# Fitting an antibody to Rhizobium acylphosphatase

This site on Rhizobium acylphosphatase poses a mixed chemical problem: hydrophobic side chains lie beside charged ones and open backbone groups. A binder must cover the oily surface while compensating any polar groups it takes away from water. All structures here are models, and every binding outcome is predicted from them rather than measured.

Target sequence: MTQRCERMVIDGALDSAALLPWVERHARKLGLEQTVCQADATRLILELTGPEELIDAMEIGCLLGPIDVWVDAIERSVKHG

Starting antibody Fv: VH: EVQLLESGGDLIQPGGSLRLSCAASGVTLSDYHMSWVRQAPGKGLEWVSIIGVDGRTNYADSVKGRFTISRDNSKNTLYLQMHSLRAEDTAVYYCARVHNTRFMDVWGKGTTVTVSS VL: DIVMTQSPSFLSASVGDRVTITCRASQGIRFQLAWYQQKPGKAPKLLIQAARVLKSGVPSRFSGSGSGTEFTLTISSLQPEDFATYYCQQFYKKPLTFGQGTKVEIK

Folding the sequences together gives this model.
Amino acid sequence: MTQRCERMVIDGALDSAALLPWVERHARKLGLEQTVCQADATRLILELTGPEELIDAMEIGCLLGPIDVWVDAIERSVKHG
Amino acid sequence: EVQLLESGGDLIQPGGSLRLSCAASGVTLSDYHMSWVRQAPGKGLEWVSIIGVDGRTNYADSVKGRFTISRDNSKNTLYLQMHSLRAEDTAVYYCARVHNTRFMDVWGKGTTVTVSS
Amino acid sequence: DIVMTQSPSFLSASVGDRVTITCRASQGIRFQLAWYQQKPGKAPKLLIQAARVLKSGVPSRFSGSGSGTEFTLTISSLQPEDFATYYCQQFYKKPLTFGQGTKVEIK
């Protein structure tokens, strides 16, 4: 499995106390290393390290995650350097 | 169990106005994005409008300026106010509950609007 | 606007066949695609969320795959109750857009 380091930007209505604990639990369940780079009411930026297939699963999880969170967009980019 | 029931569809002349209602049970509408989707006879699905939990609204270009989506929290009811109706607005109109990423996880039965020229 | 193009527009198949429906997006939409089933005279019903996650209660013979611009809905063993029209829908950006539909007929 090729390891990737990616930046994931999530935009939406993200003002939920359950969001960050859920993100940490889901990344751990998938076996991904996860760092929160920015978190506010409208934007969440994560750094994720692991196999691309598991980062894909993380993206899908964020789209379908806690019901009280509204996701408008998710963008991913490979982190260089 | 979540149920959505549309009403208010009718036969109307071009240029007319009509208000559609969508009554909800088993769900509090103000907790969800809600949408109208229409389907012309023998045609596919066309998104019409969405109202967010925050009250922001968005419309398809084909209806912008003519249709208004709204809800009345005291009646747990979604509305679509339609003005300046055209023959191409003829369709079955569905209301739908929107999952937090803008796909429709619950649909109503539909109500039929016919605009006869 | 993101144009969603389904292929084929209709197909006929026998009970038990494996059926594949393709949906193509005019630009990348990642996993932000849903599939709906609509039986004649009925409202659409959500089958698949986020390209590949079955909605609860949907039979396991349905599956979804793909990302980016190419997506597939598969029925592994077609049943008589699967006679319907299937639509894909992107939710990557507004306006939300649907494919033109694929009508599946059972022979």

Numbering is sequential along each chain, not by an antibody scheme. Antibody residues are marked heavy or light; unmarked residues are the target's. Each mutant is built on the running best and compared with it.

## The hydrophobic surface

Heavy Val53 lies against target Trp70, and light Arg52 against Ile60. What is the predicted consequence of heavy Val53Ile with light Arg52Tyr?

Result: Reduced binding is predicted, so the start remains the running best. Both new side chains keep the old partners, leaving the decline unexplained.

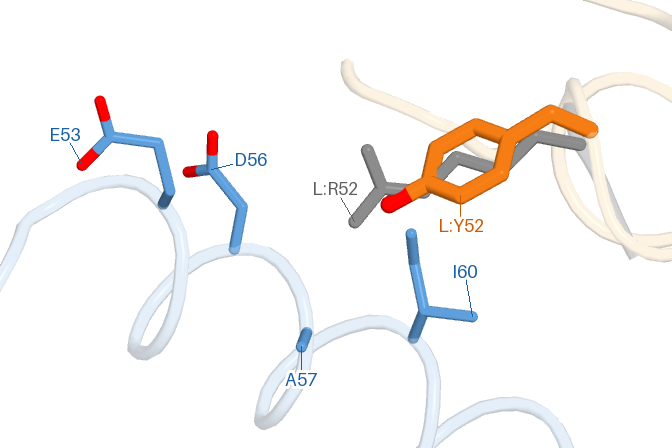
Light Arg52Tyr, with the old side chain gray, the new one orange, and target Glu53, Asp56, Ala57 and Ile60 blue. In every panel, a dashed line is a polar contact in that particular model; only those that persist from model to model count as bonds in the text.

In CDR-H3, heavy Val98 grazes Trp70 and heavy Phe103 covers Leu64. Would heavy Val98Phe with heavy Phe103Ile hold the target more firmly?

Result: No, far less firmly in the prediction, and both swaps are dropped. No reliable pose emerges. Crowding by the added ring or poorer coverage of Leu64 could be responsible.

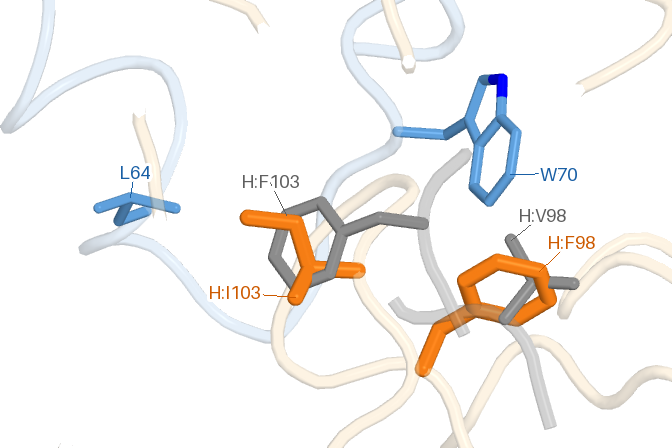
Heavy Phe103Ile and Val98Phe with target Leu64 and Trp70.

Heavy Asn100 hydrogen-bonds to the backbone of Pro66 and Val69, while light Gln32 touches Leu63. Would heavy Asn100Phe with light Gln32Val be a gain or a loss?

Result: A large predicted loss, and the pair is discarded. The pose is uncertain, but a phenyl ring cannot supply an amide's hydrogen bonds, which may contribute.

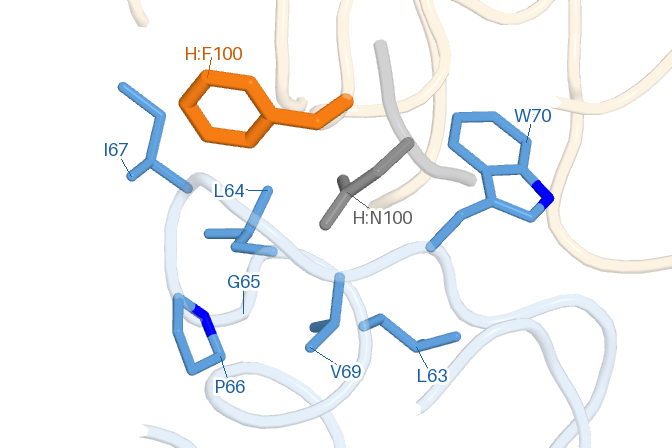
Heavy Asn100Phe with target Leu63, Pro66, Val69 and Trp70.

## The light chain along the helix and strand

Light Phe31 rests on Asp56, Glu59 and Ile60 in the target helix, and light Phe91 brushes Leu63. Should you expect light Phe31Leu with light Phe91Tyr to boost binding?

Result: No, expect a steep decline; neither swap stays. The complex cannot be modelled confidently. Leucine may cover less of the helix, or the added hydroxyl may fit poorly.

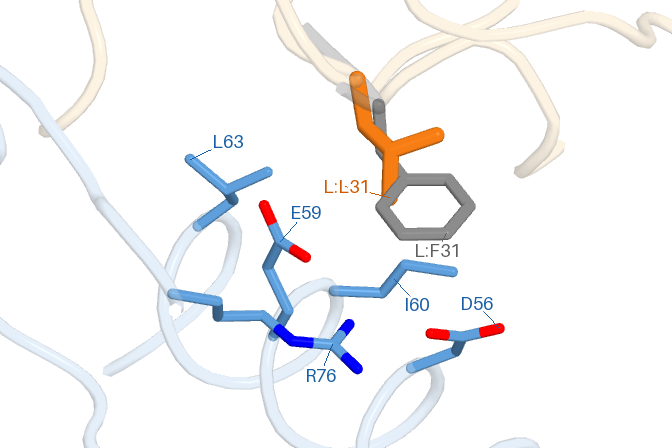
Light Phe31Leu with target Asp56, Glu59, Ile60, Leu63 and Arg76.

Light Arg30 forms a salt bridge with Glu59 but sits near the positive Arg76. Light Val53 touches Leu64. Which direction does binding move with light Arg30Tyr and light Val53Ile?

Result: Upward in the prediction, making this the running best. Light Tyr30 lies against Glu59, Glu75 and Arg76 and hydrogen-bonds to the Arg76 backbone, while light Ile53 reaches both Ile60 and Leu64. Hydrogen bonds appear elsewhere, though heavy Arg102 loses its salt bridge to Asp72. Less charge repulsion and fuller packing may both help.

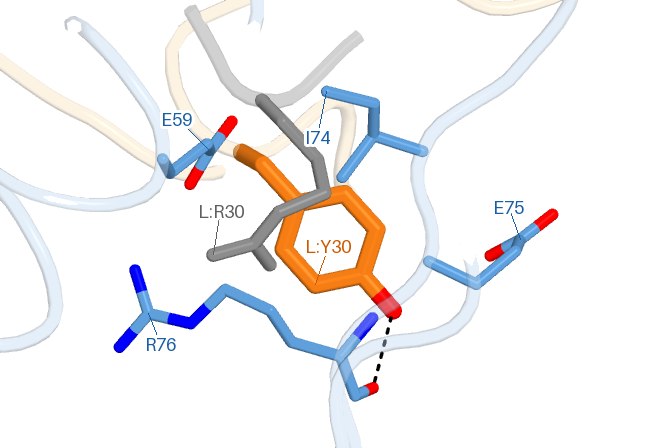
Light Arg30Tyr with target Glu59, Ile74, Glu75 and Arg76.

Light Tyr30 now spans Glu59, Glu75 and Arg76, beside light Phe31 on the helix. What happens to binding with light Tyr30Ile and light Phe31Asn?

Result: It is predicted to fall sharply, so both rings stay. There is no dependable pose to inspect, but removing adjacent aromatics probably costs CDR-L1 much of its contact surface.

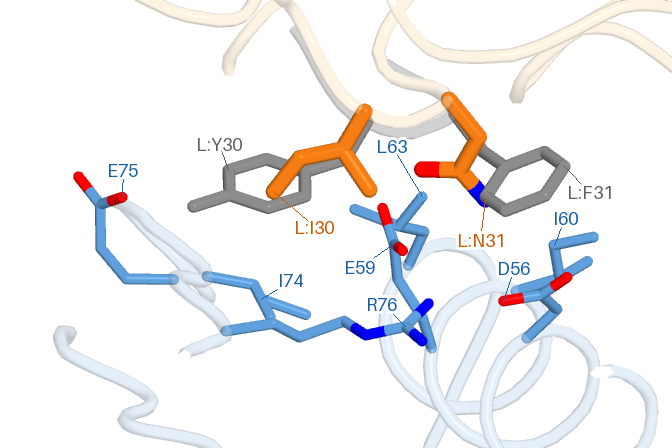
Light Tyr30Ile and Phe31Asn, overlaid on the earlier pose, with target Asp56, Glu59, Ile60, Glu75 and Arg76.

Light Tyr30 hydrogen-bonds to the Arg76 backbone, and light Tyr92 both touches and hydrogen-bonds to Glu75. How would you summarise the effect of light Tyr30Arg with light Tyr92Val?

Result: Reduced predicted binding, and the tyrosines remain. Light Arg30 forms salt bridges with Glu59 and Glu75, while light Val92 leaves Glu75 and only skims Asp72. The charge pairs apparently cannot replace what the rings supply.

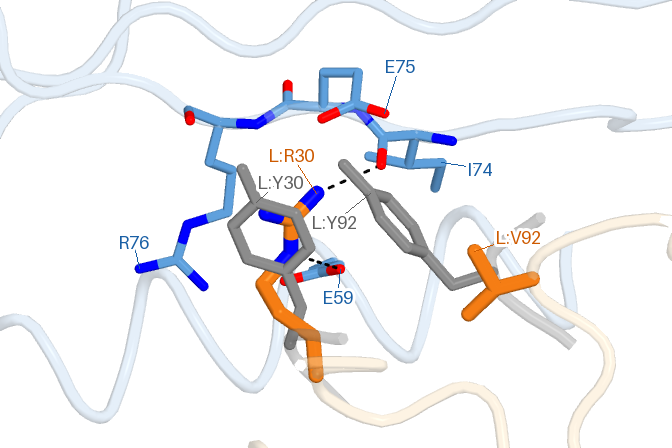
Light Tyr30Arg and Tyr92Val with target Glu59, Ile74, Glu75 and Arg76.

## Around target Trp70 and Ile60

Heavy Tyr32 touches Trp70, and light Ala50 sits against Ile60 and Leu64. Would heavy Tyr32Met with light Ala50Tyr give a firmer grip?

Result: No, the computed grip is much weaker, and the mutant is set aside. Its placement is unresolved. A plausible cause is that tyrosine overfills the space alanine occupies, though the heavy swap may also matter.

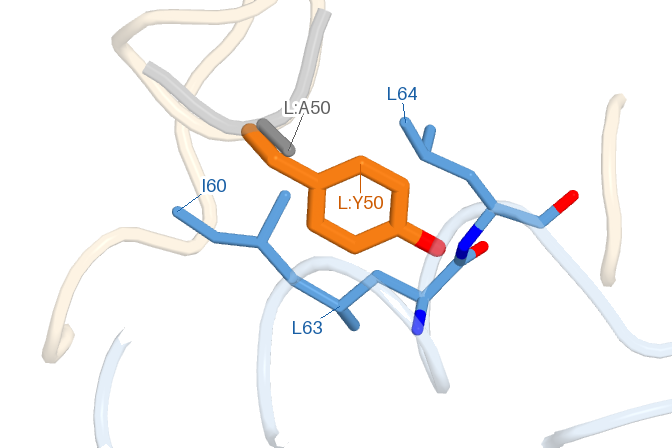
Light Ala50Tyr, overlaid on the earlier pose, with target Ile60, Leu63 and Leu64.

Heavy His33 and heavy Val53 both contact Trp70. Is heavy His33Phe with heavy Val53Ile a gain or a loss?

Result: A predicted gain, and both swaps join the running best. Heavy Phe33 covers Asp68, Val69 and Trp70, and heavy Ile53 shifts to Asp68. Heavy Ile50, Arg56 and Asn58 close around Trp70 as CDR-H3 gives up some contacts. This repacking may explain the gain. Heavy Val53Ile also appears in the first, weaker mutant, so it does not ensure improvement.

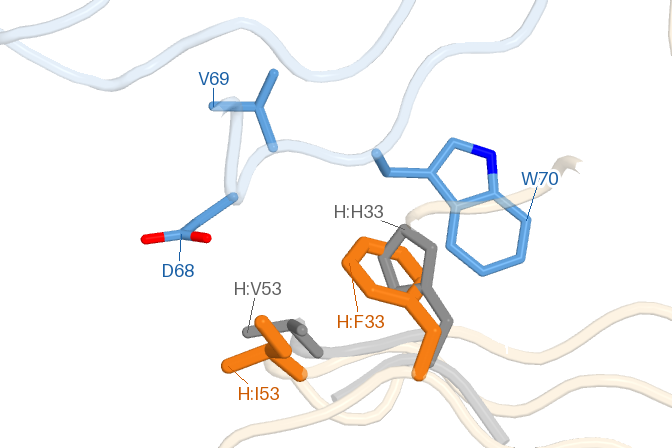
Heavy His33Phe and Val53Ile with target Asp68, Val69 and Trp70, the old binder overlaid on the new pose.

Light Arg52 leans on Ile60, and light Tyr92 hydrogen-bonds to Glu75. Should you expect a boost from light Arg52Val with light Tyr92Arg?

Result: No, expect a large decline; the running best stands. Light Val52 scarcely reaches Ile60, while light Arg92 forms a salt bridge with Glu75. Lost packing seems to outweigh the new charge pair.

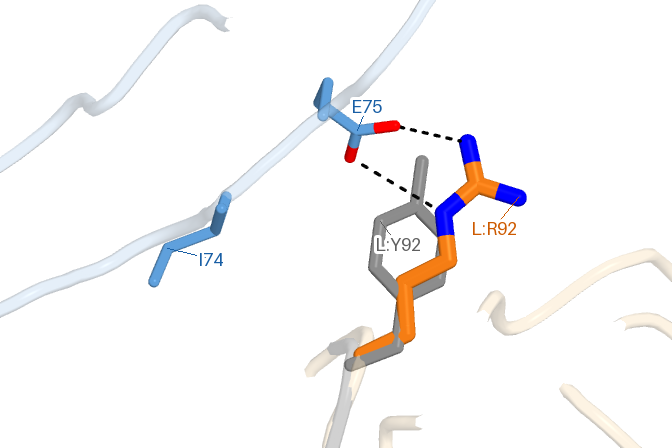
Light Tyr92Arg with target Ile74 and Glu75.

## Target Leu63 and its neighbours

Heavy Asp54 has no lasting target contact, while heavy Arg102 now touches Leu63 and hydrogen-bonds to its backbone. Which way does binding move with heavy Asp54Gly and heavy Arg102Phe?

Result: Far downward in the prediction, and the pair is dropped. With no trustworthy pose, contacts cannot tell which swap is responsible. Glycine might loosen CDR-H2.

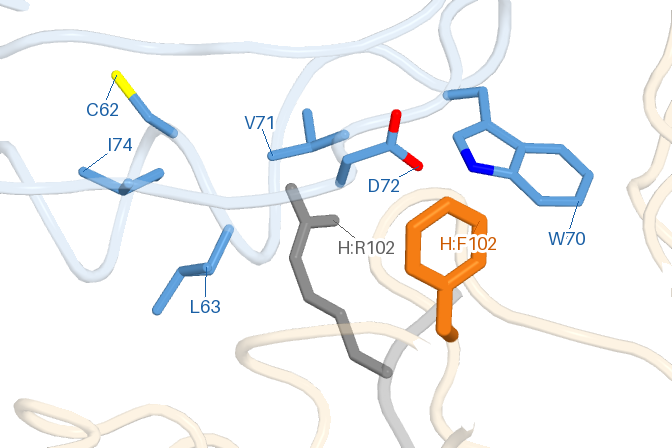
Heavy Arg102Phe with target Cys62, Leu63, Trp70, Val71, Asp72 and Ile74.

Light Phe31 covers Asp56, Glu59 and Ile60, and light Ile53 covers Ile60 and Leu64. What happens with light Phe31Tyr and light Ile53Phe?

Result: Predicted binding drops steeply, and neither swap is kept. The binding geometry is uncertain. Both swaps add bulk against the helix, where room may be limited.

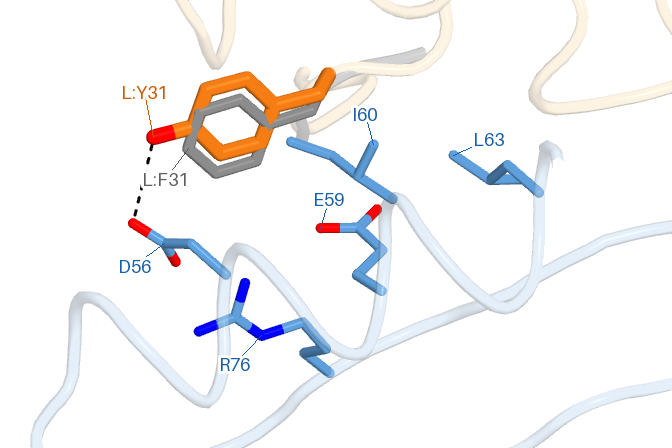
Light Phe31Tyr with target Asp56, Glu59, Ile60, Leu63 and Arg76.

Heavy Val98 now makes no consistent target contact, and heavy Arg102 still engages Leu63. What is the consequence of heavy Val98Gln with heavy Arg102Phe?

Result: Enhanced binding is predicted, giving a new running best. Heavy Phe102 nestles against Leu63 and Val71, a suitable surface for a nonpolar ring. Heavy Gln98 has no steady partner on the target but could influence loop shape. Because heavy Arg102Phe fares badly alongside heavy Asp54Gly, its companion swap evidently matters.

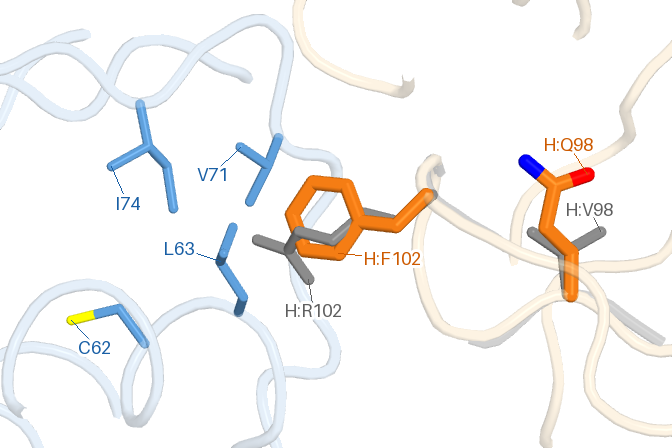
Heavy Arg102Phe and Val98Gln with target Cys62, Leu63, Val71 and Ile74.

## Aromatic contacts across both chains

Light Tyr30 touches Glu59, Glu75 and Arg76, bonding to the Arg76 backbone, and light Phe91 now rests on Leu63. Would light Tyr30Phe with light Phe91Gly hold more firmly?

Result: No, the modelled hold is far weaker, and both swaps are discarded. Light Phe30 retains only packing against Arg76, light Gly91 leaves Leu63, and heavy-chain contacts shift. The missing hydroxyl and missing ring could each contribute.

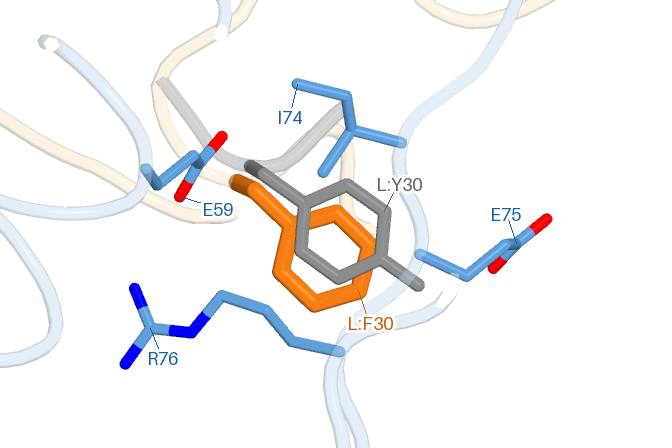
Light Tyr30Phe with target Glu59, Ile74, Glu75 and Arg76.

Heavy Phe33 contacts Asp68 and Trp70, while light Tyr92 touches and hydrogen-bonds to Glu75. Would heavy Phe33Tyr with light Tyr92Phe be a gain or a loss?

Result: Neither; predicted binding is about the same, and the running best is unchanged. Heavy Tyr33 hydrogen-bonds to the backbone of Val69 and Trp70, while light Phe92 touches Glu75 without the hydrogen bond. The rings may matter more than their hydroxyls, or the effects may cancel.

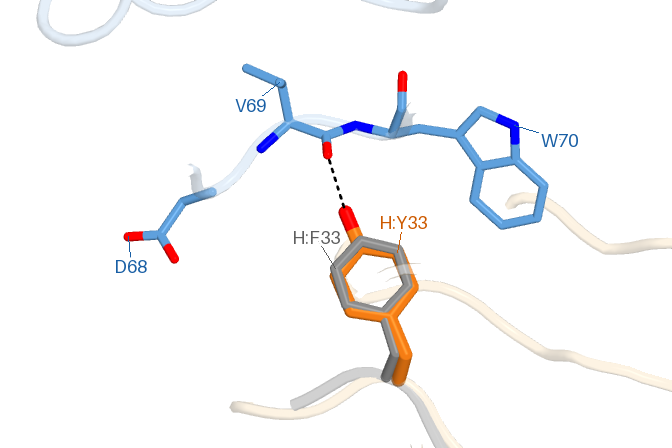
Heavy Phe33Tyr with target Asp68, Val69 and Trp70.

Heavy Gly52 just reaches Trp70, and light Phe91 sits on Leu63. Should you expect heavy Gly52Pro with light Phe91Leu to boost binding?

Result: No, expect a marked decline; this pair is not kept. No convincing pose is found. Proline may distort CDR-H2, or leucine may fill the ring's space poorly.

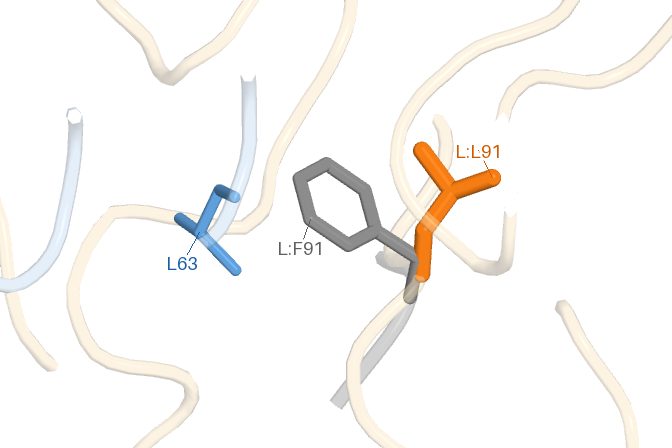
Light Phe91Leu, overlaid on the earlier pose, with target Leu63.

## The whole interface

The overall best design carries heavy His33Phe, Val53Ile, Val98Gln and Arg102Phe, plus light Arg30Tyr and Val53Ile. It is predicted to bind far better than the start, with a confidently modelled interface.

Final sequence: VH: EVQLLESGGDLIQPGGSLRLSCAASGVTLSDYFMSWVRQAPGKGLEWVSIIGIDGRTNYADSVKGRFTISRDNSKNTLYLQMHSLRAEDTAVYYCARQHNTFFMDVWGKGTTVTVSS VL: DIVMTQSPSFLSASVGDRVTITCRASQGIYFQLAWYQQKPGKAPKLLIQAARILKSGVPSRFSGSGSGTEFTLTISSLQPEDFATYYCQQFYKKPLTFGQGTKVEIK

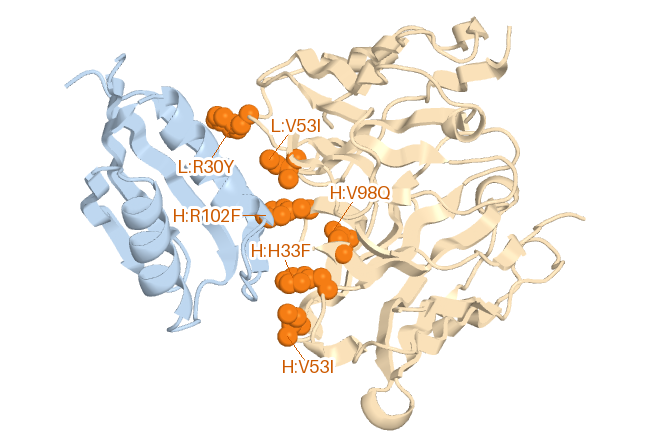
The final complex, with the target pale blue, the binder pale orange, and side chains differing from the start as orange spheres.

Since every mutant pairs two swaps, preferences at single positions are inferences. Around Trp70, the predictions favor an aromatic ring at heavy 33, supported by heavy Ile50, Arg56 and Asn58. Over Ile60, Leu63 and Leu64, they favor phenylalanines at heavy 102 and 103 and light 31 and 91, with a small light Ala50 and an aliphatic light Ile53.

For polar groups, they favor heavy Asn100 and light Gln32 bonding to target backbone, light Tyr30 reaching the Arg76 backbone, and a ring at light 92 against Glu75. They disfavor trading these rings for salt bridges or smaller side chains, crowding the helix from CDR-L2, and introducing glycine or proline at the CDR-H2 positions tried.